A nanobody against an S-protein homolog from Erythranthe guttata

The most distinctive residue at this site is a loop phenylalanine, whose ring offers a hydrophobic foothold beside a run of polar and charged side chains. It belongs to an S-protein homolog from Erythranthe guttata, and the binder is a nanobody. All structures and binding effects here are computed rather than measured, so they could be mistaken.

Target sequence: MASEKRKCIITPKYTIYVANSLPSDSPQLRLHCASKDDDLGFHNLTTGQIFKWDFCNSYIQNTLFFCHLWWGSKDRAFVVFSSKHRNECFSHSCYWEADPEGILFDGVYPPQILVKYYDWKNASGI

Starting nanobody: QVQLVESGGGLVQVGGSLRLSCVVSGSIPSNNTMGWYRQAPGKRREMVADINNYGSANYAGSVKGRFTISRDNAKKTSYLQMNNVKPEDTGVYYCRLVSTQIYWGQGTQVTVSS

This is the structural model for those sequences.
């Protein structure tokens, strides 16, 4: 269910997408995303599903969202949006995709050129 | 109107060094991020390094400690210093600039040989 539509009066509205592009015969993607003010909870995605949310970038440019993603024995935590680097989301959309090669990004939705930004890590630490 | 032109690519021996340059022509907003990305045949394009207009840099884990990104705002140029190169660094290196739009260069080939 999409969140309520948000109207930003002074600052731009941004939309963050976290998509599961992992093989359907592998574990589902589990994610947890939050900022200091909003905890978006835990979600499980099947292949092809997208978790998305909107927010207004703060007037003082201090908005930060992070996500933690789990895929079987692998995980990765990373910043999905920072006001200090908002121009990476040049169309006010930040698209992240979980793929077997890692975590991919494009600053436009629908994505045009996905680029790998992060590798998966082993959750067990070894 | 805005163009990114890479230079400095070529053949380099394992363990050697190479410096890539990217010159931006045309008018661009001062609040931008310049970066270097690479693509080997049959693989996805991957982030190597980026740097914002204040000089704050990020690096892919595979290049940390070996590569350094820098920029000269007066010359509208970014540099990628590649040290201690490895065979896995072989690929086409693309310059990217992002502000209100995204701009890519044409790419320059880097080939690491033994």
């Amino acid at each position: 269910m999409a969140s309520e539509k948000r109207k930003c009066i002074i600052t731009p509205k941004y939309t963050i997408y976290v998509a599961n592009s992992l093989p359907s015969d592998s574990p589902q993607l589990r994610l947890h995303c939050a900022s200091k003010d909003d905890d978006l909870g835990f979600h499980n995605l099947t292949t092809g599903q997208i978790f998305k949310w909107d927010f207004c970038n703060s007037y003082i440019q201090n908005t930060l969202f992070f996500c933690h993603l789990w895929w079987g024995s692998k995980d990765r935590a990373f910043v999905v949006f920072s006001s200090k680097h908002r121009n990476e989301c040049f169309s006010h959309s930040c698209y992240w995709e979980a793929d077997p090669e890692g975590i991919l990004f494009d600053g436009v939705y629908p994505p045009q050129i996905l680029v790998k930004y992060y590798d998966w890590k082993n959750a067990s630490g070894i | 109107q805005v163009q990114l032109v890479e230079s400095g690519g070529g053949l380099v021996q394992v363990g050697g060094s190479l410096r890539l340059s990217c010159v931006v022509s045309g008018s661009i907003p001062s609040n931008n991020t310049m970066g270097w990305y690479r693509q080997a045949p049959g693989k996805r394009r991957e982030m190597v390094a980026d740097i914002n207009n204040y000089g704050s840099a990020n690096y892919a884990g595979s290049v940390k400690g070996r590569f350094t990104i820098s920029r000269d705002n007066a010359k509208k140029t970014s540099y990628l210093q590649m040290n201690n190169v490895k065979p896995e660094d072989t690929g086409v290196y693309y310059c990217r600039l992002v502000s209100t739009q995204i701009y890519w260069g044409q790419g320059t080939q880097v080939t690491v040989s033994s």

Numbering runs sequentially along each chain, with no antibody scheme. That phenylalanine is the target's Phe90, and the binder's CDR3 lies against it. CDR1 and CDR2 face the target's stretch from Lys84 to Glu88, while the framework pairs with the strand from Val115 to Tyr117. Every mutation is in the binder, and each variant is built on and compared with the current lead, initially the starting nanobody.

S99Y with T100F, both in CDR3, is predicted to be affinity-neutral. The original side chains only graze the target near Phe90, and the aromatic replacements get no closer, so their extra surface appears to go unused. Elsewhere, contacts gained at the target's His85 accompany losses along its strand. The starting nanobody remains the lead.

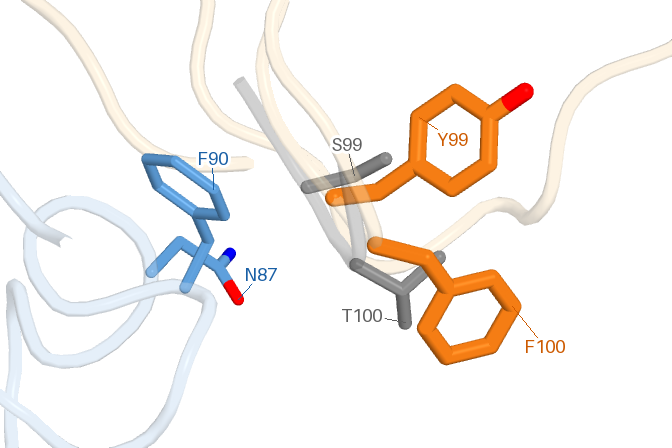
S99Y and T100F near the target's Asn87 and Phe90, with old side chains in gray, new ones in orange and target residues in blue. Throughout, dashed lines are the polar contacts of just the one model drawn; the description keeps to bonds found in a majority of the models.

The takeaway for S99G with Q101R, also in CDR3, is that predicted binding deteriorates. Arg101 lies against the target's Phe90, which Gln101 only brushed, but the binder's Val98 loses its hold on that ring. One contact may simply displace another, though that does not fully explain the decline. Neither mutation is kept.

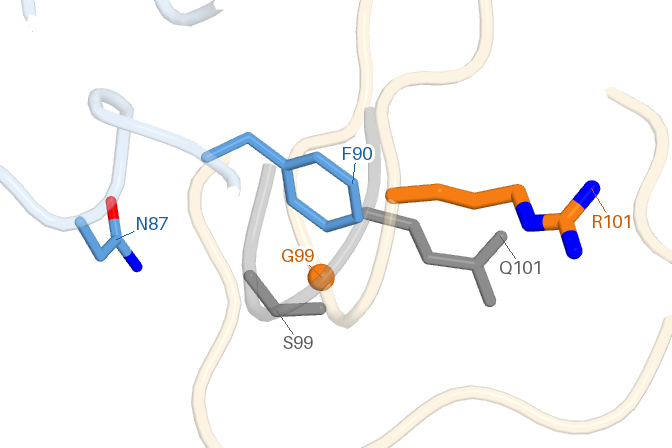
S99G and Q101R beside the target's Asn87 and Phe90.

With N31R in CDR1 and N52R in CDR2, the binder is expected to bind far worse. The asparagines sat at the fringe of the target's His85, Arg86 and Asn87, and the variant has no reliable placement from which to read new contacts. Bulky positive side chains may be unwelcome near the target's Lys84 and Arg86. The pair is dropped.

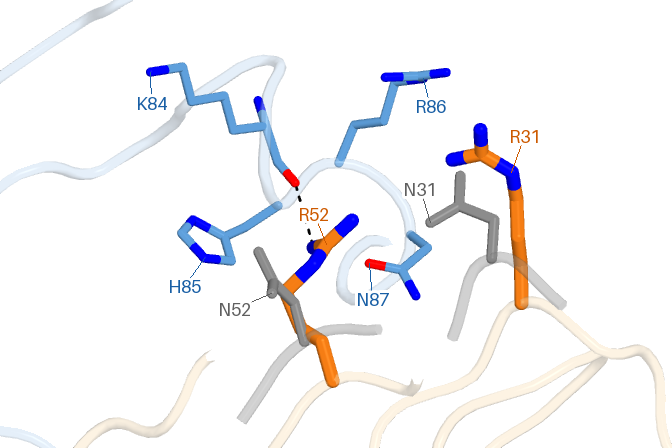
N52R and N31R with the target's Lys84, His85, Arg86 and Asn87.

S99D with I102Y, in CDR3, is modelled as affinity-enhancing. Asp99 stays as peripheral as the serine was. Tyr102 keeps the isoleucine's packing on the target's Phe90 and adds hydrogen bonds to the backbone of Glu88 and Gly107. A ring tipped with a hydroxyl can do both jobs, which makes it the likelier contributor, although it is not tested alone. This variant becomes the current lead.

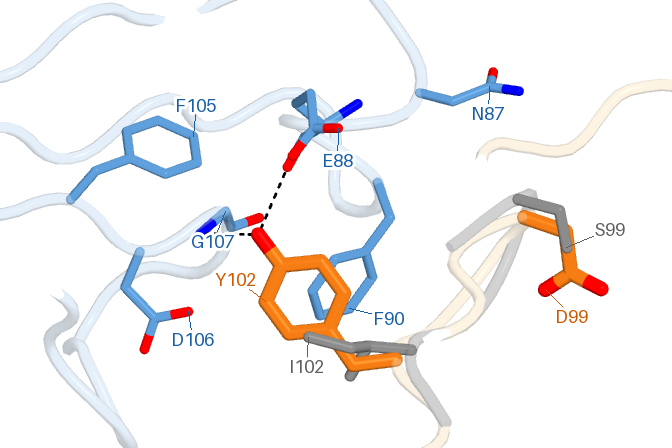
I102Y and S99D near the target's Asn87, Glu88, Phe90 and Gly107.

For N31D with T33Q in CDR1, predicted binding improves. Asp31 retains the hydrogen bonds that Asn31 makes to the target's Asn87 in the lead, and adds a salt bridge to Arg86. Where Thr33 hardly reached the surface, the longer Gln33 rests against the target's His85 and Glu88 and hydrogen-bonds to both. Charge matching and reach could each help, and both mutations are carried forward.

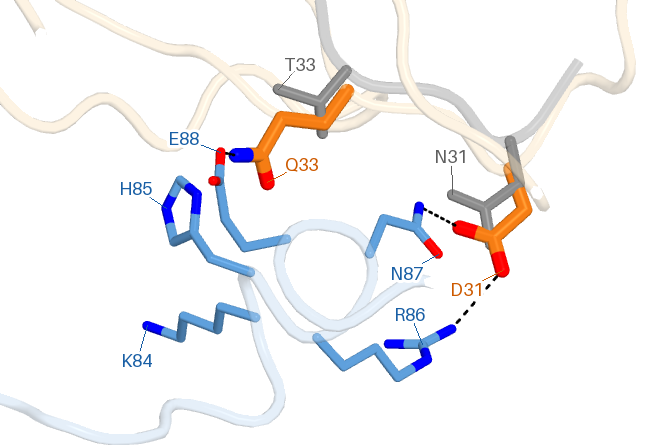
T33Q and N31D against the target's His85, Arg86, Asn87 and Glu88.

Put V98W and Y102W into CDR3, and the binder plausibly binds worse, going by the prediction. Trp98 adds the target's Glu88 to the valine's contacts, but the binder's Arg96 loses its salt bridge to that glutamate. Trp102 still covers Phe90 without the tyrosine's backbone hydrogen bonds. The large rings may be crowding out polar contacts, and the lead stays as it is.

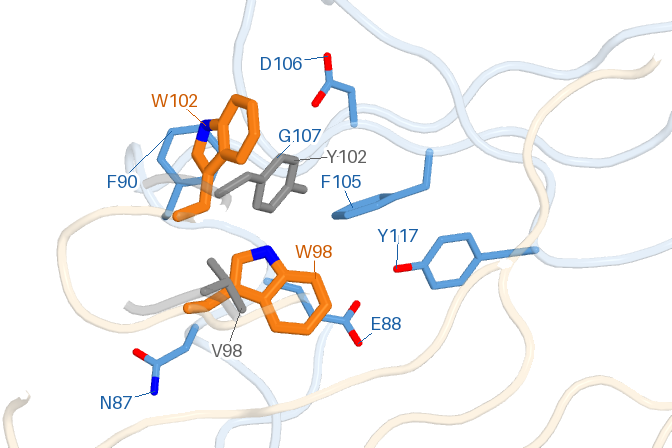
V98W and Y102W around the target's Asn87, Glu88, Phe90 and Gly107.

N52T in CDR2 with Y102R in CDR3 is a predicted gain in affinity. Position 52 trades a hydrogen bond to the backbone of the target's Lys84 for packing on His85. Arg102 gives up the tyrosine's backbone bonds but stays on Phe90, and it forms a salt bridge with the target's Asp106 and a hydrogen bond with Gln112. Arginine's long stem and charged tip seem to suit that mixed surface, though the credit cannot be divided. This is the new lead.

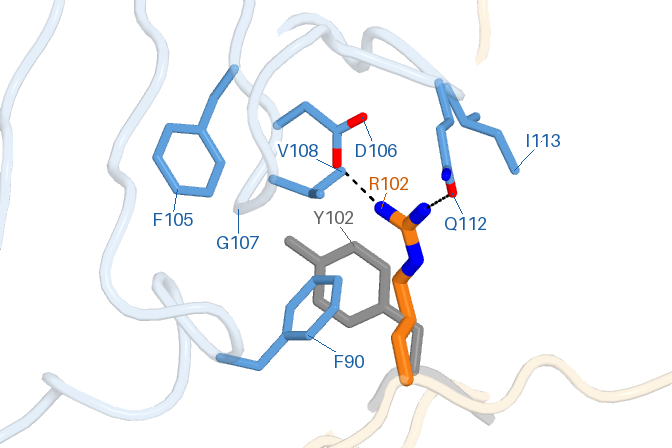
Y102R among the target's Phe90, Asp106 and Gln112.

With T52L and R102Y, the computed result is that binding deteriorates. Leu52 sits on the target's His85 as the threonine did, while Tyr102 regains its backbone bonds at the expense of Asp106 and Gln112. The binder's Tyr37 and Ser56 also lose hydrogen bonds, so the cost may be spread across the interface. Thr52 and Arg102 stay.

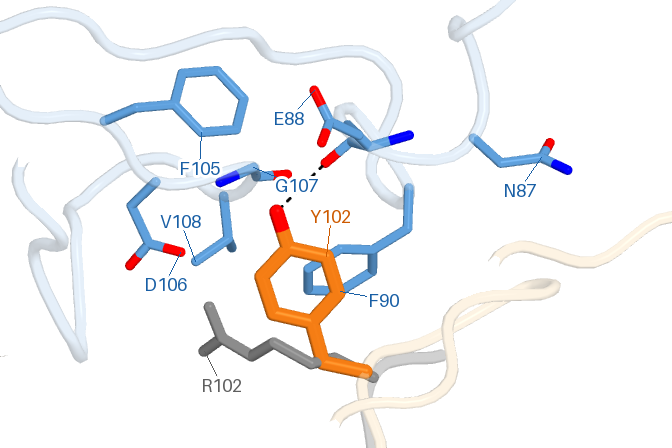
R102Y near the target's Glu88, Phe90, Asp106 and Gly107.

Carrying D99S and R102A, the binder is expected to bind about the same. Position 99 remains marginal, and Ala102 still touches the target's Phe90 but cannot reach Asp106 or Gln112. Losing those partners without a clear penalty suggests that the arginine's polar contacts are dispensable, perhaps because water competes for them. The lead is unchanged.

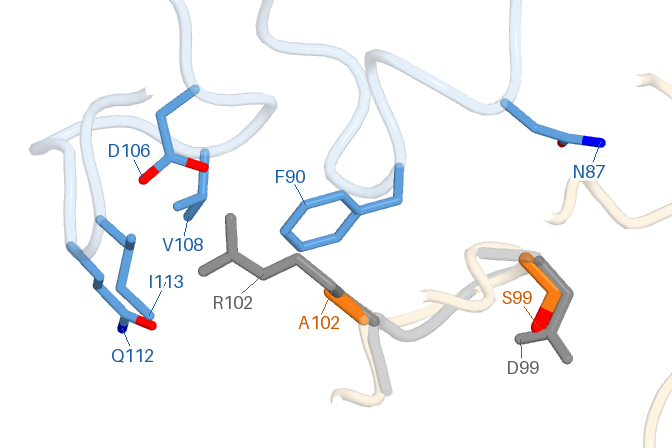
R102A and D99S with the target's Asn87, Phe90, Asp106 and Gln112.

D50V in CDR2 with R102H comes out as affinity-neutral in the model. Val50 loses the aspartate's hydrogen bond to the target's His85, but also removes a negative charge from beside Glu88. His102 keeps only the Phe90 packing, and the binder's Arg96 loses its polar contacts. Relief of repulsion may offset these losses. The variant is not adopted.

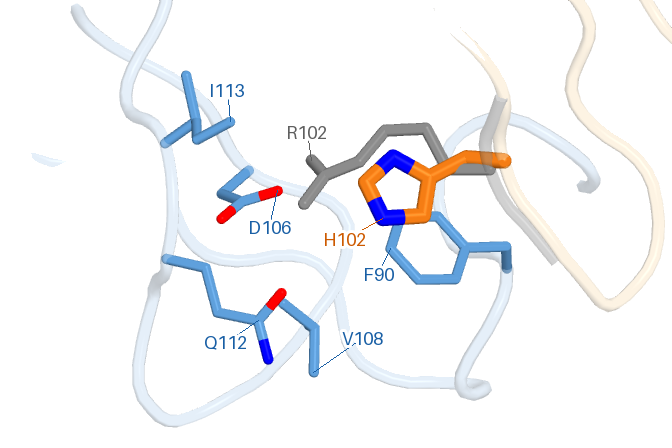
R102H beside the target's Phe90, Asp106 and Gln112.

The takeaway for A57S in CDR2 with D99G is that predicted binding holds steady. Position 57 skims the target's His85, and position 99 skims Asn87 and Phe90, both before and after. Neither side chain seems to carry much of the interface, and the current lead stands.

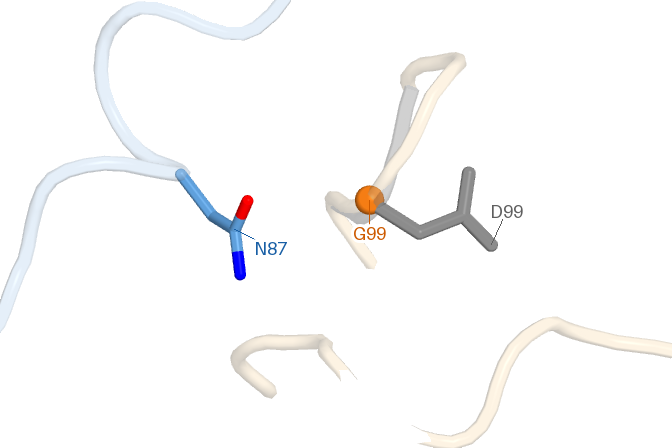
D99G next to the target's Asn87.

With D99L and R102S, the binder is predicted to bind less well. Leu99 only brushes the target's Phe90, and Ser102 stays on that ring without reaching Asp106 or Gln112. Alanine gave up the same partners with little effect, so the contacts do not explain the difference. A poorly buried leucine is one possibility. Neither change is retained.

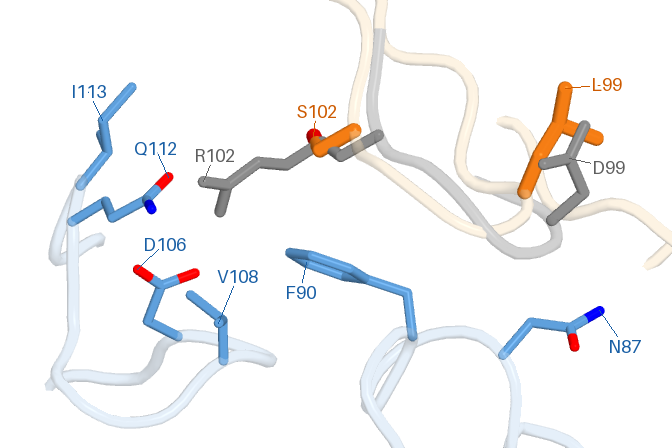
R102S and D99L near the target's Asn87, Phe90, Asp106 and Gln112.

N32L in CDR1 with D50H is computed to reduce affinity sharply. Leu32 loses the asparagine's faint contact with the target's Asn87. His50 looks attractive locally, replacing the aspartate's bond to His85 with packing on His85 and Glu88 and a hydrogen bond to Glu88. However, the binder's Asp31 loses its salt bridge to Arg86, and other contacts slip too, so the pair may disturb how the loops sit. It is discarded.

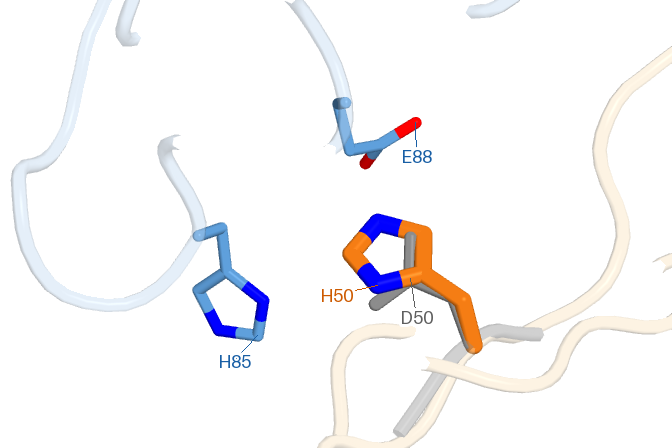
D50H against the target's His85 and Glu88.

For Q33Y with the CDR2 mutation N58S, predicted binding deteriorates greatly. Tyr33 packs broadly and bonds to the backbone of the target's Lys84 and Arg86, but lacks the glutamine's hydrogen bond to Glu88. The shorter Ser58 loses the asparagine's bond to His85, and the binder's Ser56 lets go of it too. The new contacts apparently cannot replace this polar network, so the lead holds.

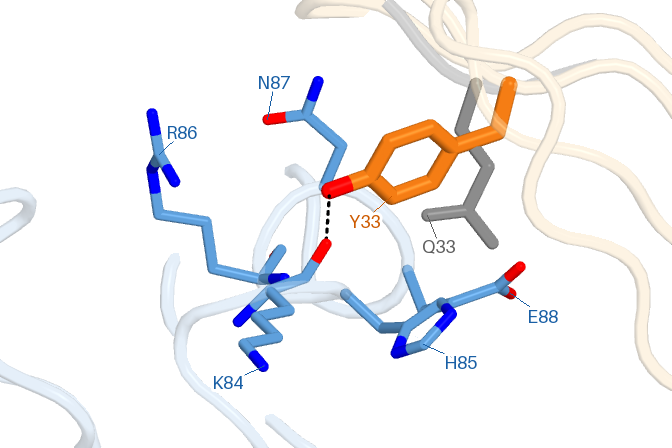
Q33Y among the target's Lys84, His85, Arg86, Asn87 and Glu88.

With R96E and R102K in CDR3, the model suggests weaker binding. Lys102 preserves the Phe90 packing and the Asp106 salt bridge, losing only Gln112. Glu96 abandons the arginine's salt bridge to the target's Glu88 and hydrogen bond to Tyr117, and finds no stable partner. Reversing the charge near Glu88 is a reasonable suspect. Both arginines stay.

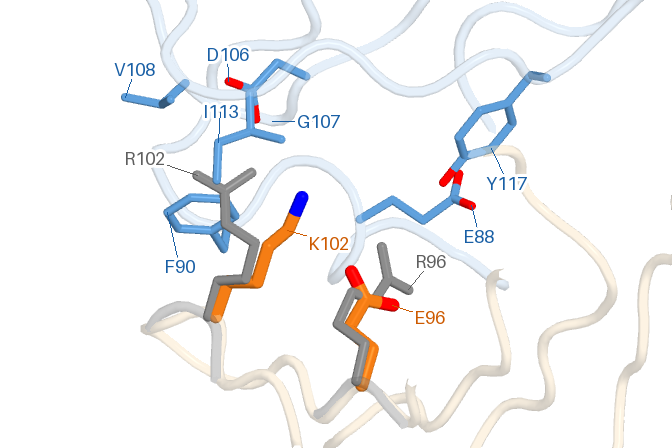
R102K and R96E with the target's Glu88, Phe90, Asp106 and Tyr117.

Q33H with T100L is predicted to be affinity-reducing. His33 reproduces the glutamine's packing on the target's His85 and Asn87 and its bond to Glu88, while Leu100 is as marginal to Phe90 as the threonine was. The binder's Arg102 loses its bond to Gln112, but the contacts offer no convincing explanation. The variant is set aside.

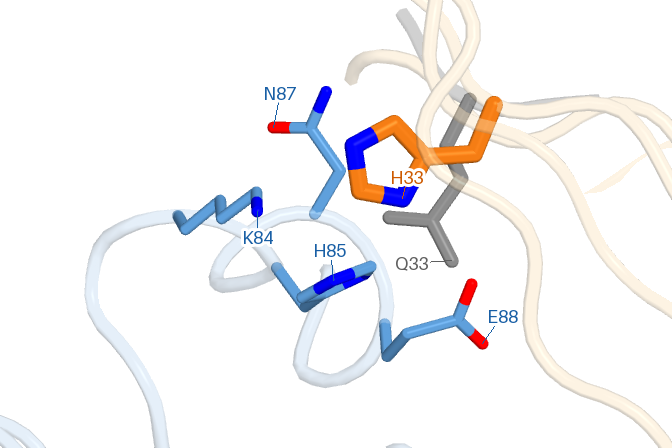
Q33H beside the target's His85, Asn87 and Glu88.

The takeaway for Q33T with R102I, which restore the starting residues, is that modelled binding deteriorates. Thr33 is too short to keep the glutamine's packing or its bond to the target's Glu88, and Ile102 retains only Phe90. Since other uncharged residues have been tolerated at 102, position 33 is the likelier cause. The lead is kept.

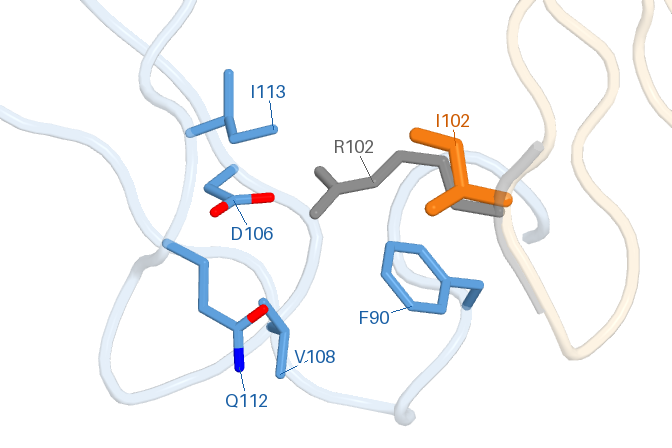
R102I near the target's Phe90, Asp106 and Gln112.

With R96M and R102Q, the binder is expected to bind much as before. Met96 loses the target's Glu88 and Tyr117, and Gln102 keeps only Phe90, while the binder's Gln33 and Val98 gain contacts with His85 and Phe90 respectively. This suggests that the R96E variant suffered more from its added negative charge than from the missing salt bridge. The lead does not change.

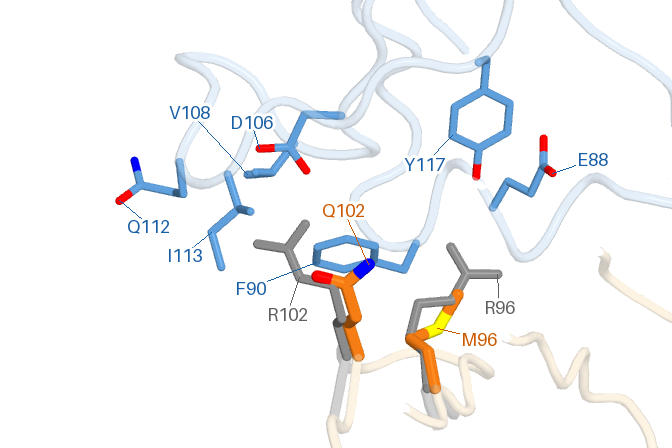
R102Q and R96M with the target's Glu88, Phe90, Asp106 and Tyr117.

The best design overall is the lead that emerged from N52T with Y102R. Relative to the start it carries N31D, T33Q, N52T, S99D and I102R, and it is predicted to bind far better, with a confidently modelled interface.

Final nanobody: QVQLVESGGGLVQVGGSLRLSCVVSGSIPSDNQMGWYRQAPGKRREMVADITNYGSANYAGSVKGRFTISRDNAKKTSYLQMNNVKPEDTGVYYCRLVDTQRYWGQGTQVTVSS

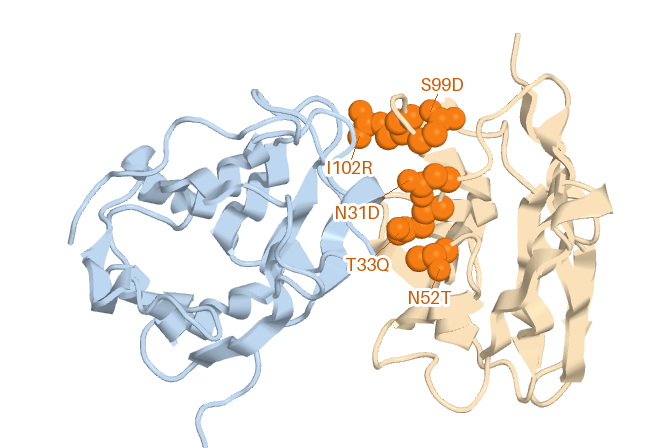
The final complex, with the target in pale blue, the binder in pale orange and side chains that differ from the start as orange spheres.

So what does this target want? The predictions favor a binder that complements the stretch from His85 to Glu88. That means an aspartate at binder position 31 facing the target's Arg86, a glutamine at 33 reaching Glu88, and a compact threonine at 52 on His85, with Asp50, Ser56 and Asn58 supplying hydrogen bonds to that histidine. These mutations were tried in pairs, so individual preferences are inferences. The binder's Tyr37, Arg44 through Met47, and Trp104 form a framework patch centered on the target's Val115 to Tyr117, and were never varied.

In CDR3, the predictions favor a modest hydrophobic residue at 98 and a side chain at 102 that rests on the target's Phe90. Arginine there also reaches Asp106 and Gln112, though variants with alanine, histidine or glutamine fare about as well. Position 96 can be positive or neutral, and 57, 99 and 100 show little to gain. The changes to avoid, on these predictions, are arginines together at 31 and 52, an acid at 96, paired tryptophans at 98 and 102, and combinations that add bulk or strip hydrogen bonds around the target's His85 and Glu88.